# Shaping a nanobody against a Leptolinea ABM domain

The target is an ABM domain-containing protein from Leptolinea, and the sequence shown may be just one domain of it. The site is largely helical, bordered by loops and strands, with charged and hydrophobic side chains mixed together.

Target sequence: MFLTTLHGHVSKENRRTLEESFAKKSKHPPEGLLQSFLIHDKQDKSDWQVISVWRSEEAYNEAKSSGLADTYEALFLEAGSQPERRHYDVQERFMRI

The binder is a 124-residue nanobody with three variable loops, CDR1, CDR2 and CDR3, on a supporting framework.

Starting design: QVKLEESGGGSVQTGGSLRLTCAASGRTSSIFYMGWFRQAPGKEREFVSGILWKTGYTGYADSVKGRFTISRDNAKNTVDLQMNSLKPEDTAIYYCAALAYDPGSPYGNSKAYWGQGTQVTVSS

Structure prediction before any mutation:
């Protein structure tokens, strides 16, 4: 399991653009993407992230090489933001069944 | 490593048309997005239209939907913005932007490139 994040600041005027673009792109998710979250900080409404959960780093790399994983960076640029990307290996997890 | 050059700006009357072209040069194979933005005096730069290079997906700001059309030419590494039914509120400096893959980034972050802008003026 592999996590990626995109983090950027998005003005109030551009929030709608980001939300609409995320919804459109999520209709055709790349292979191996298990889920994504579009979130903002509760105290700083300009602080936005996309958190994506991938089946594996290999699945993410395949989506990246086909250009399908990069669509969310364009969404942030269109919303007036240049996001910062980070990658995380999942060392441990708990799931309530 | 990517240079962007806008052309096609100018002055027209309300209801007129203009076609903007953005030509990319340098390491263009790493480009995955190109788009148009505009900035009117005293306002923030705003998104106009964009295109994802590999998929061909296009996006438009609500204010230009149905009037503007973005298109690409892969052979020439150009992106055009056809602007029809122009209004005085379309008056701005129009900037081309590109996102390119940056292999030197530890997380594969992209790099944004910007043109110098082209003036579009729409008179009453």
């Amino acid at each position: 399991m592999f996590l990626t994040t995109l983090h950027g600041h998005v003005s109030k005027e551009n929030r709608r653009t980001l939300e609409e673009s995320f919804a459109k792109k999520s209709k055709h998710p790349p292979e191996g993407l298990l889920q994504s979250f579009l979130i903002h900080d509760k105290q700083d409404k300009s602080d936005w992230q996309v958190i994506s959960v991938w089946r594996s780093e290999e699945a993410y790399n395949e989506a990246k090489s086909s250009g399908l994983a990069d669509t969310y960076e364009a969404l942030f640029l269109e919303a007036g933001s240049q996001p910062e990307r980070r990658h995380y290996d999942v060392q441990e997890r708990f799931m309530r069944i | 490593q990517v240079k962007l050059e806008e052309s096609g700006g100018g002055s027209v009357q309300t209801g007129g048309s203009l076609r903007l072209t953005c030509a990319a040069s340098g390491r263009t194979s790493s480009i995955f997005y190109m788009g148009w933005f505009r900035q009117a005096p005293g306002k923030e730069r705003e998104f106009v239209s964009g295109i994802l290079w590999k998929t061909g997906y296009t996006g438009y700001a609500d204010s230009v939907k149905g009037r503007f059309t973005i298109s690409r030419d892969n052979a020439k590494n150009t992106v055009d913005l056809q602007m029809n039914s122009l209004k005085p509120e379309d008056t701005a400096i129009y900037y081309c932007a590109a996102l390119a893959y940056d292999p030197g980034s530890p997380y594969g972050n992209s790099k944004a490139y910007w043109g110098q802008g082209t003036q579009v003026t729409v008179s009453s």

Numbering runs sequentially along each chain rather than following an antibody scheme. Every structure and every change in binding comes from a computer model, and nothing is measured. Each design is built on, and compared with, the best one so far, called the template. Mutations are always in the binder.

## CDR1, CDR2 and the target's helices

Which way does binding move with F32L in CDR1 and G50I in CDR2? The prediction is sharply downward, with no reliable pose. In the template, binder F32 rests on target D70, and binder G50 just grazes target E78. A branched side chain may not fit where glycine sits, though this pair alone cannot tell us which mutation matters.

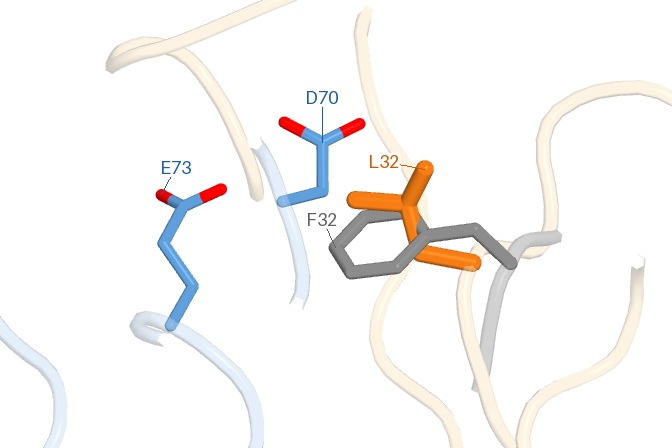
F32L near target D70 and E73, overlaid on the template's pose, with the old side chain gray, the new one orange and target residues blue. These views use one predicted model apiece and draw its polar contacts as dashes; the text follows the consensus of the predictions, so the two can differ.

Are W53F and T58I, both in CDR2, predicted to strengthen or weaken binding? They are predicted to strengthen it, and this design becomes the template. Neither position holds a steady contact before or after. Nearby, however, binder K54 now leans on target G67 and binder Y57 on target K25, so the mutations may work indirectly by reseating the loop.

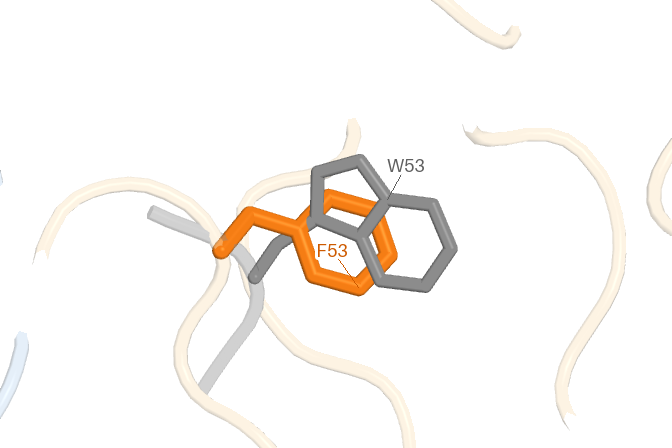
W53F, with no target residue close enough to draw.

Can we order F32Y, Y33M and the CDR3 mutation G108R without worrying about losing binding? No, predicted binding collapses, and the model finds no dependable pose. Binder Y33 normally lies against target A74, L77 and E78 and hydrogen-bonds to E78. Methionine offers neither its ring nor its hydroxyl. Arginine may also crowd target K64 and R85, both positive, while the extra hydroxyl at binder position 32 is a further unknown.

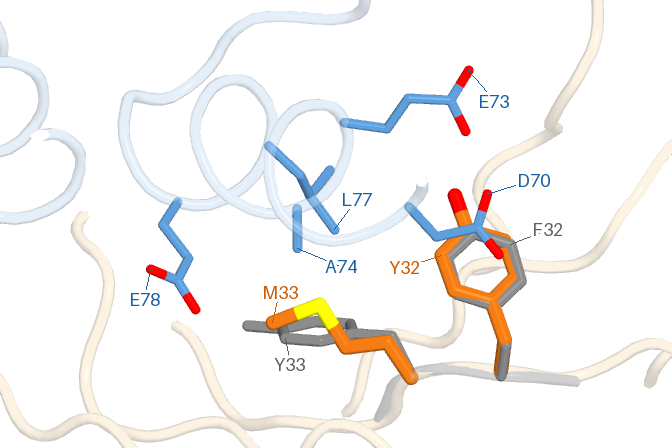
Y33M and F32Y overlaid on the template's pose, near target D70, E73, A74, L77 and E78.

In which direction do K54R in CDR2 and S105R in CDR3 push binding? In neither, by prediction, so the template stays. Binder R54 does what the lysine does, hydrogen-bonding to the backbone of target S65 and lying along S66 and G67. Binder position 105 has no lasting contact either way. Binder Y101 stops packing on target D70, at no evident cost.

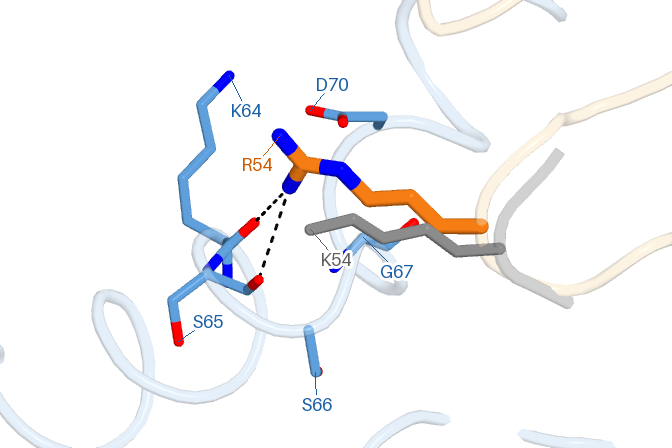
K54R beside target K64, S65, S66, G67 and D70.

Should F32L with Y57S strengthen binding or weaken it? Neither: predicted binding stays about the same, and the template is unchanged. Binder L32 still covers target D70. Binder S57 gives up the tyrosine's contact with target K25, while binder L99 picks up target E73. Since leucine is tolerated here, G50I becomes the likelier culprit in the first design, although the templates differ.

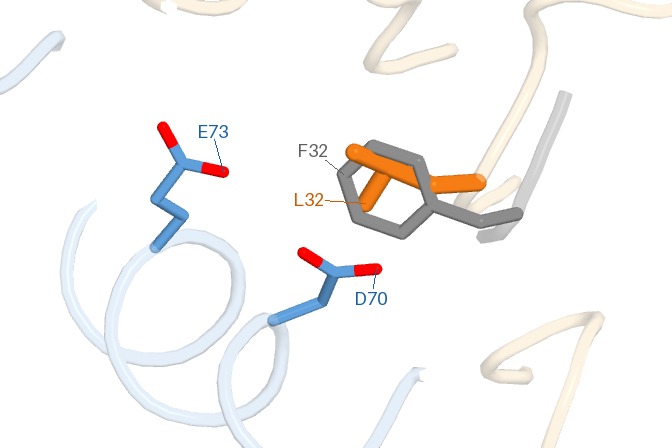
F32L beside target D70 and E73.

Is it safe to order Y33N, K54R and G108P together? No, binding is expected to fall steeply, and no convincing pose emerges. We have seen K54R tolerated, which points toward the other mutations. Asparagine lacks the tyrosine's broad face for target A74 and L77, and proline restricts a backbone that glycine leaves flexible. Binder positions 33 and 108 have again changed together, so their effects remain entangled.

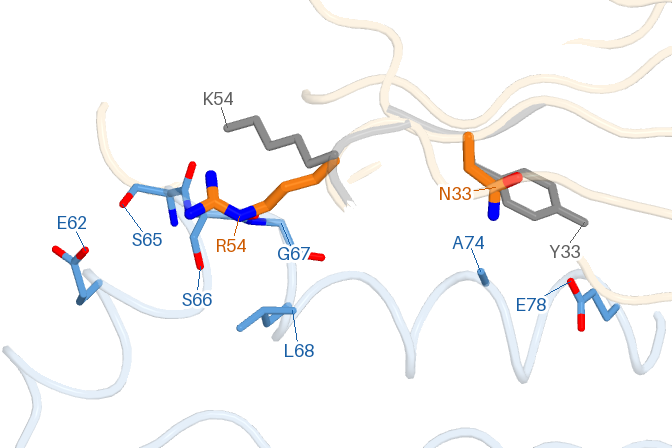
K54R and Y33N overlaid on the template's pose, near target S65, S66, G67, L68, A74 and E78.

## CDR3, CDR2 and the edges of the site

What is the direction of change for Y107P and N109V, both in CDR3? Downward: modelled binding deteriorates. In the template, binder Y107 lies along target R85, R86 and H87, and binder N109 hydrogen-bonds to the backbone of R85. Proline merely brushes H87, and valine, with no polar group on its side chain, loses steady contact. The loop probably loses its hold on this strand.

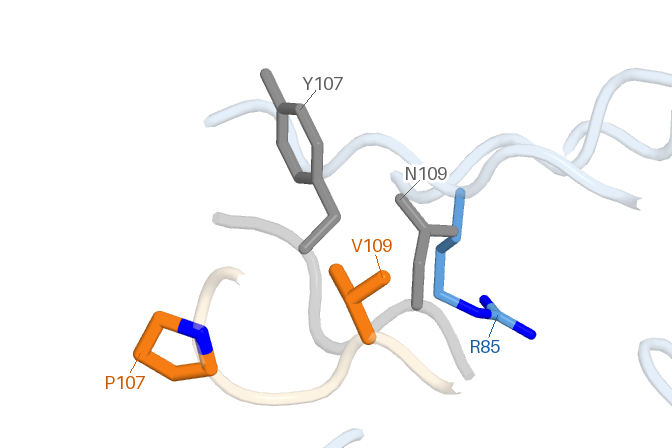
Y107P and N109V near target R85, with the old binder laid onto the new pose.

Do T55I in CDR2 and S110K in CDR3 make for stronger or weaker binding? Weaker, the model predicts. Binder S110 hydrogen-bonds to target E73. The lysine forms salt bridges with target D70 and E73, but also brings its charge close to target R85. Meanwhile, binder position 55 goes from packing on target L68 to hardly reaching it. Repulsion and the cost of burying a charge may outweigh the salt bridges.

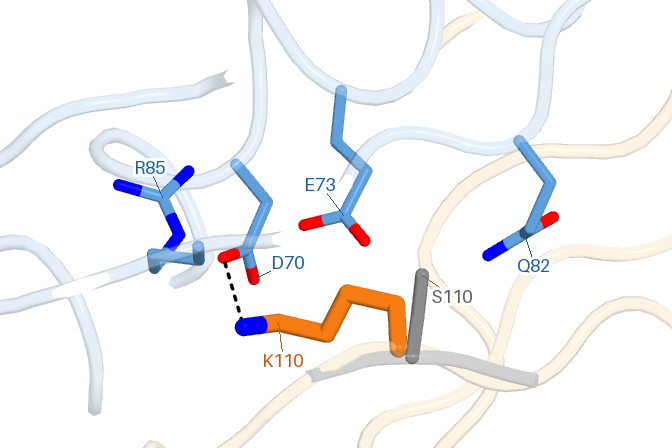
S110K among target D70, E73, Q82 and R85.

Could we order L52Y, K54R and N109R and expect to keep binding? No, the predicted loss is severe, with no trustworthy pose. Binder L52 sits against target T71, where tyrosine may be too bulky. At binder position 109, arginine replaces a hydrogen bond partner of target R85 with a like charge. Either seems a likelier cause than K54R.

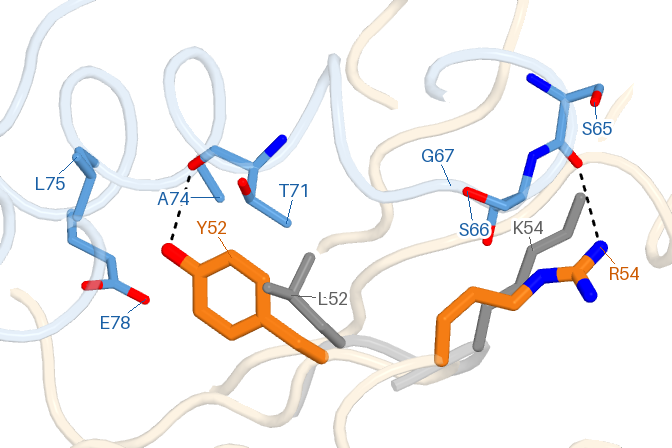
L52Y and K54R near target S65, S66, G67, T71, A74, L75 and E78.

Where does binding go with Y101F, P103T and A112Y, all in CDR3? Upward: predicted binding improves, and we have a new template. Alanine at binder position 112 scarcely reaches target L77 and Q82, whereas tyrosine packs against both. Binder F101 gives up the hydrogen bond to target D70 and settles on S65 and G67. Position 103 of the binder stays clear of the target. The added aromatic cover is a plausible source of the gain, but no mutation is isolated.

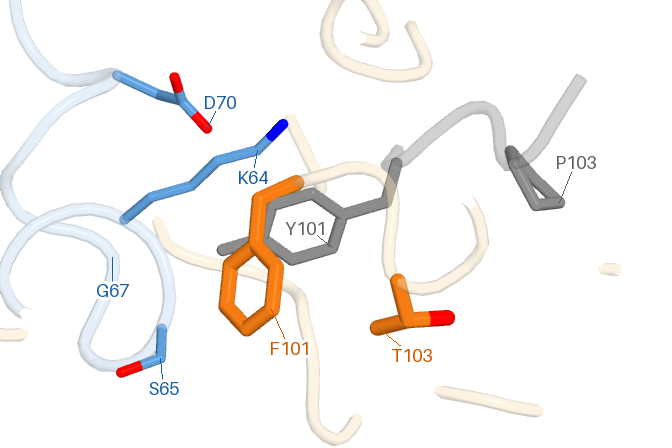
Y101F and P103T with target K64, S65, G67 and D70.

Are the CDR3 mutations L99P and S105D expected to strengthen or weaken binding? They are expected to weaken it. Binder L99 spans target E73, A74 and L77, but proline keeps only L77. Aspartate at binder position 105 loses the serine's slight touch on target K64 and forms no salt bridge. Thinner packing against the helix is a reasonable explanation.

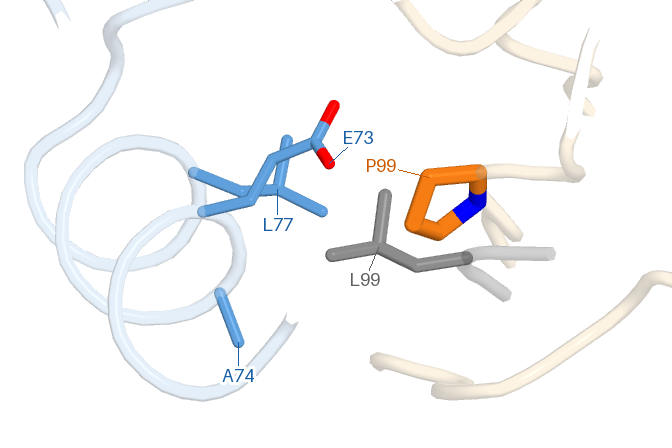
L99P facing target E73, A74 and L77.

## The CDR2 tip and its surroundings

Can T55I and I58K be ordered without fear of losing binding? Yes, predicted binding improves, and this design takes over as the template. The contacts do not explain why: binder I55 only skims target K25 and L68, and binder position 58 has no steady partner before or after. T55I has now appeared in both a gain and a loss, which adds to the suspicion on S110K.

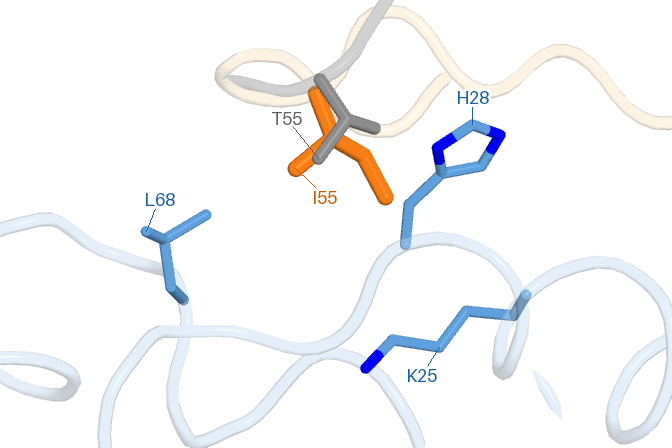
T55I near target K25, H28 and L68.

Which way do K54R and G56N move binding? Upward in the model, so both carry forward into the template. Binder R54 packs on target L68 just as the lysine does, and binder N56 makes a faint new contact with target H28. The larger changes are next door: binder I55 now packs on H28, and binder Y57 reaches target L75 and hydrogen-bonds to E78. K54R made no apparent difference earlier, so G56N may be reshaping the loop, alone or with it.

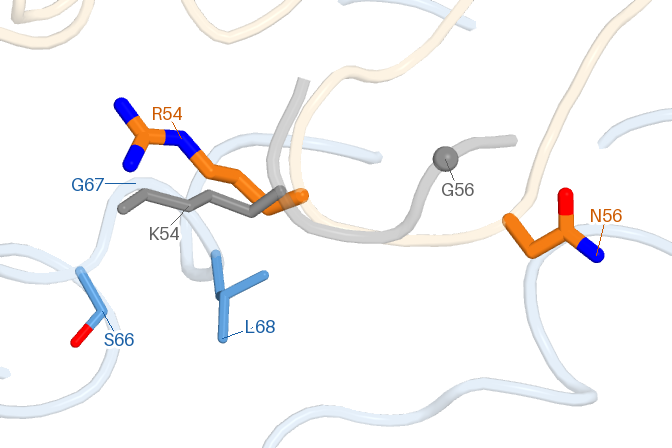
K54R beside target S66, G67 and L68.

Would I55V with D102G in CDR3 strengthen or weaken binding? They are predicted to weaken it greatly. Binder I55 rests on target K25 and H28, while valine loses both and only grazes target G80. Binder D102 lightly touches target K64, and glycine does not. Binder R54 also leaves target L68, and framework W114 leaves target L77. Such scattered losses suggest a wider disturbance, perhaps from shorter reach in CDR2 or a floppier CDR3.

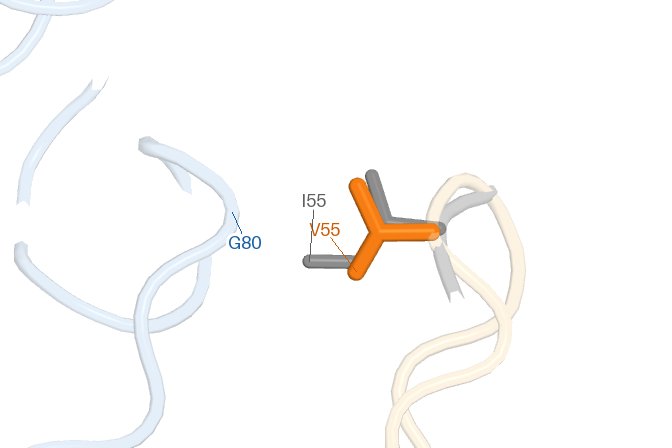
I55V near target G80, with the old binder laid onto the new pose.

## CDR3 and the helix face it shares with CDR2

May we order L99M, P106R and Y107F with no worry about binding? No, a large drop is predicted. Binder M99 keeps target A74 and L77 and adds E73. Binder R106 gains a salt bridge to target E57, but loses the proline's packing on N61 and its backbone hydrogen bond to target Y60. Binder F107 keeps target H87 and reaches F2, yet cannot hydrogen-bond to E57 as the tyrosine does. Binder Y57 also lets go of target L75 and E78. The salt bridge seems poor compensation for a well-seated loop.

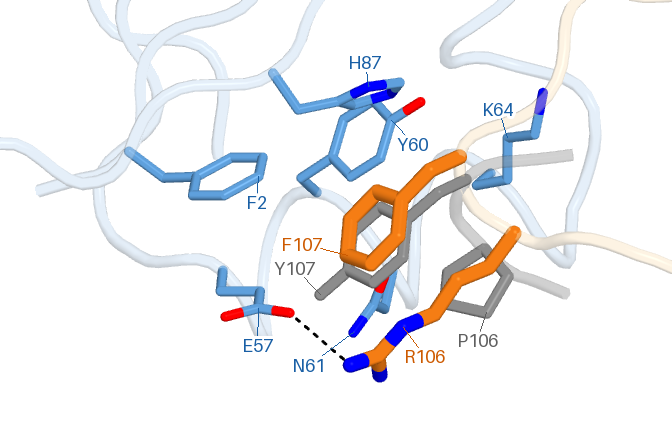
Y107F and P106R among target F2, E57, Y60, N61, K64 and H87.

In what direction do S105R and K111E, both in CDR3, take binding? Steeply downward by prediction, and the pose becomes uncertain. Binder S105 only just meets target K64, and binder K111 has no steady partner, so lost contacts offer little explanation. Reversing a charge near acidic target D70 and E73 could hurt. S105R was tolerated earlier, but on a different template.

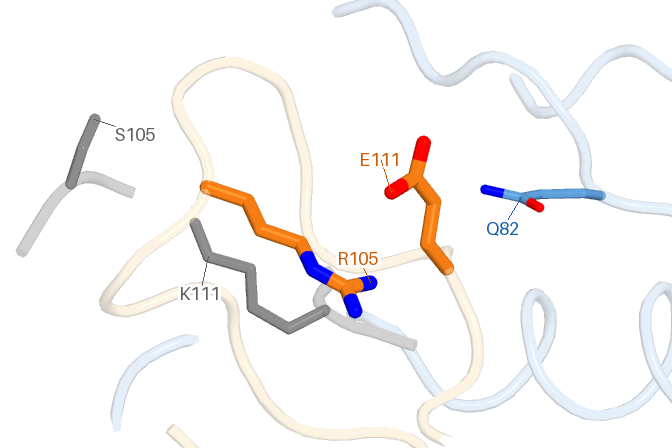
S105R and K111E overlaid on the template's pose, near target Q82.

Is L52D with S105R predicted to bind more strongly or more weakly? Far more weakly. Binder D52 trades the leucine's packing on target T71 for a salt bridge with target K25, and binder R105 finds no steady partner. Binder N109 and S110 gain hydrogen bonds, but binder F32 leaves T71 and binder Y57 leaves target L75 and E78. A charge probably suits this hydrophobic spot poorly, though S105R may contribute.

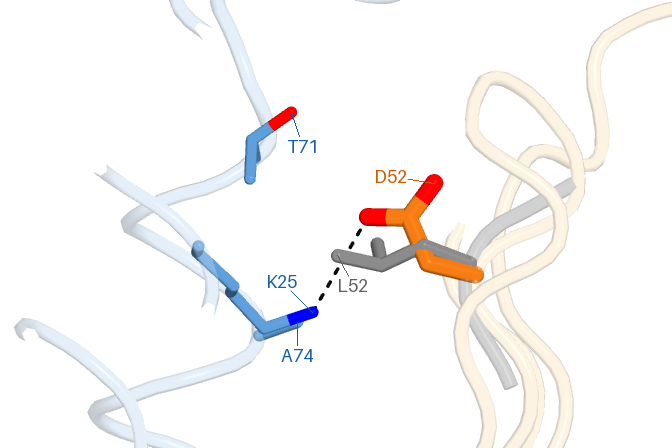
L52D near target K25, T71 and A74.

Can we order L99Y and P106Q and count on keeping binding? No, computed binding falls heavily, and the pose shifts. Binder Y99 touches target E73 and L77 but loses the leucine's contact with A74. Binder Q106 loses target Y60 and N61. Across the interface, binder R54 comes off target L68 and binder I55 off K25. The bulkier ring, the loss of proline's rigidity, or both may unseat the nanobody.

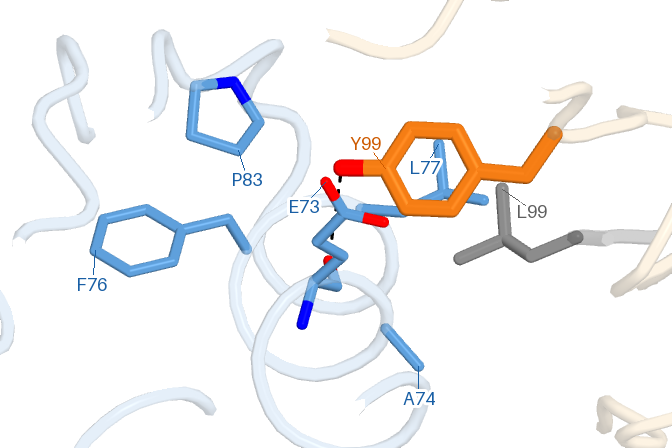
L99Y with target E73, A74, F76, L77 and P83.

## The whole interface

The best design is the template that K54R and G56N produced. It carries W53F, K54R, T55I, G56N, T58K, Y101F, P103T and A112Y, and is predicted to bind far better than the start, with a confidently modelled interface.

Final design: QVKLEESGGGSVQTGGSLRLTCAASGRTSSIFYMGWFRQAPGKEREFVSGILFRINYKGYADSVKGRFTISRDNAKNTVDLQMNSLKPEDTAIYYCAALAFDTGSPYGNSKYYWGQGTQVTVSS

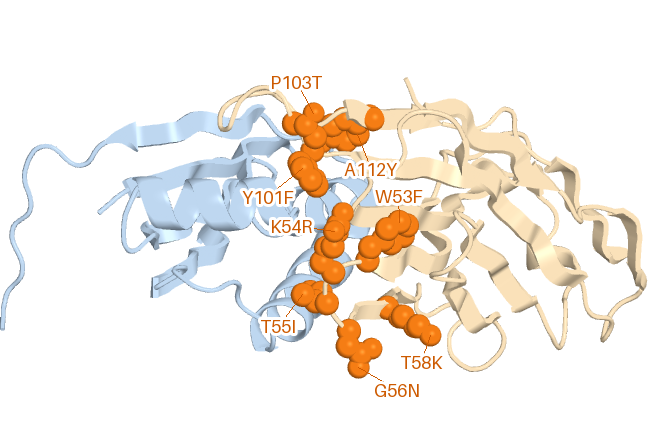
The final complex, with the target pale blue, the binder pale orange and the side chains that differ from the start as orange spheres.

So what does this target want? The predictions favor aromatic and hydrophobic cover along its helix from T71 to E78. Binder Y33, F37, L99, Y112 and W114 pack around target A74, L77 and E78, with binder F47 also on E78, while binder F32 and L52 cover target T71. Acidic side chains are met by neutral hydroxyls: binder Y33 and Y57 serve target E78, S110 and Y112 serve E73, and Y107 serves E57.

At the edges, the model favors binder I55 against target K25 and H28, a long lysine or arginine at binder position 54 against target L68, and binder F101 over target S65 and G67. It also favors keeping binder P106 and G108, whose backbones hydrogen-bond to target Y60 and K64. Binder positions 32 and 57 tolerate smaller side chains on an early template, though Y57 later takes on more work.

The predictions argue against adding bulk at binder positions 50 and 52, replacing Y33, L99 or Y107, and chasing salt bridges from positions 52, 106 or 110. Because these mutations always come in groups, each warning is an inference, but the predictions as a whole favor close packing and well-placed hydrogen bonds over new charge pairs.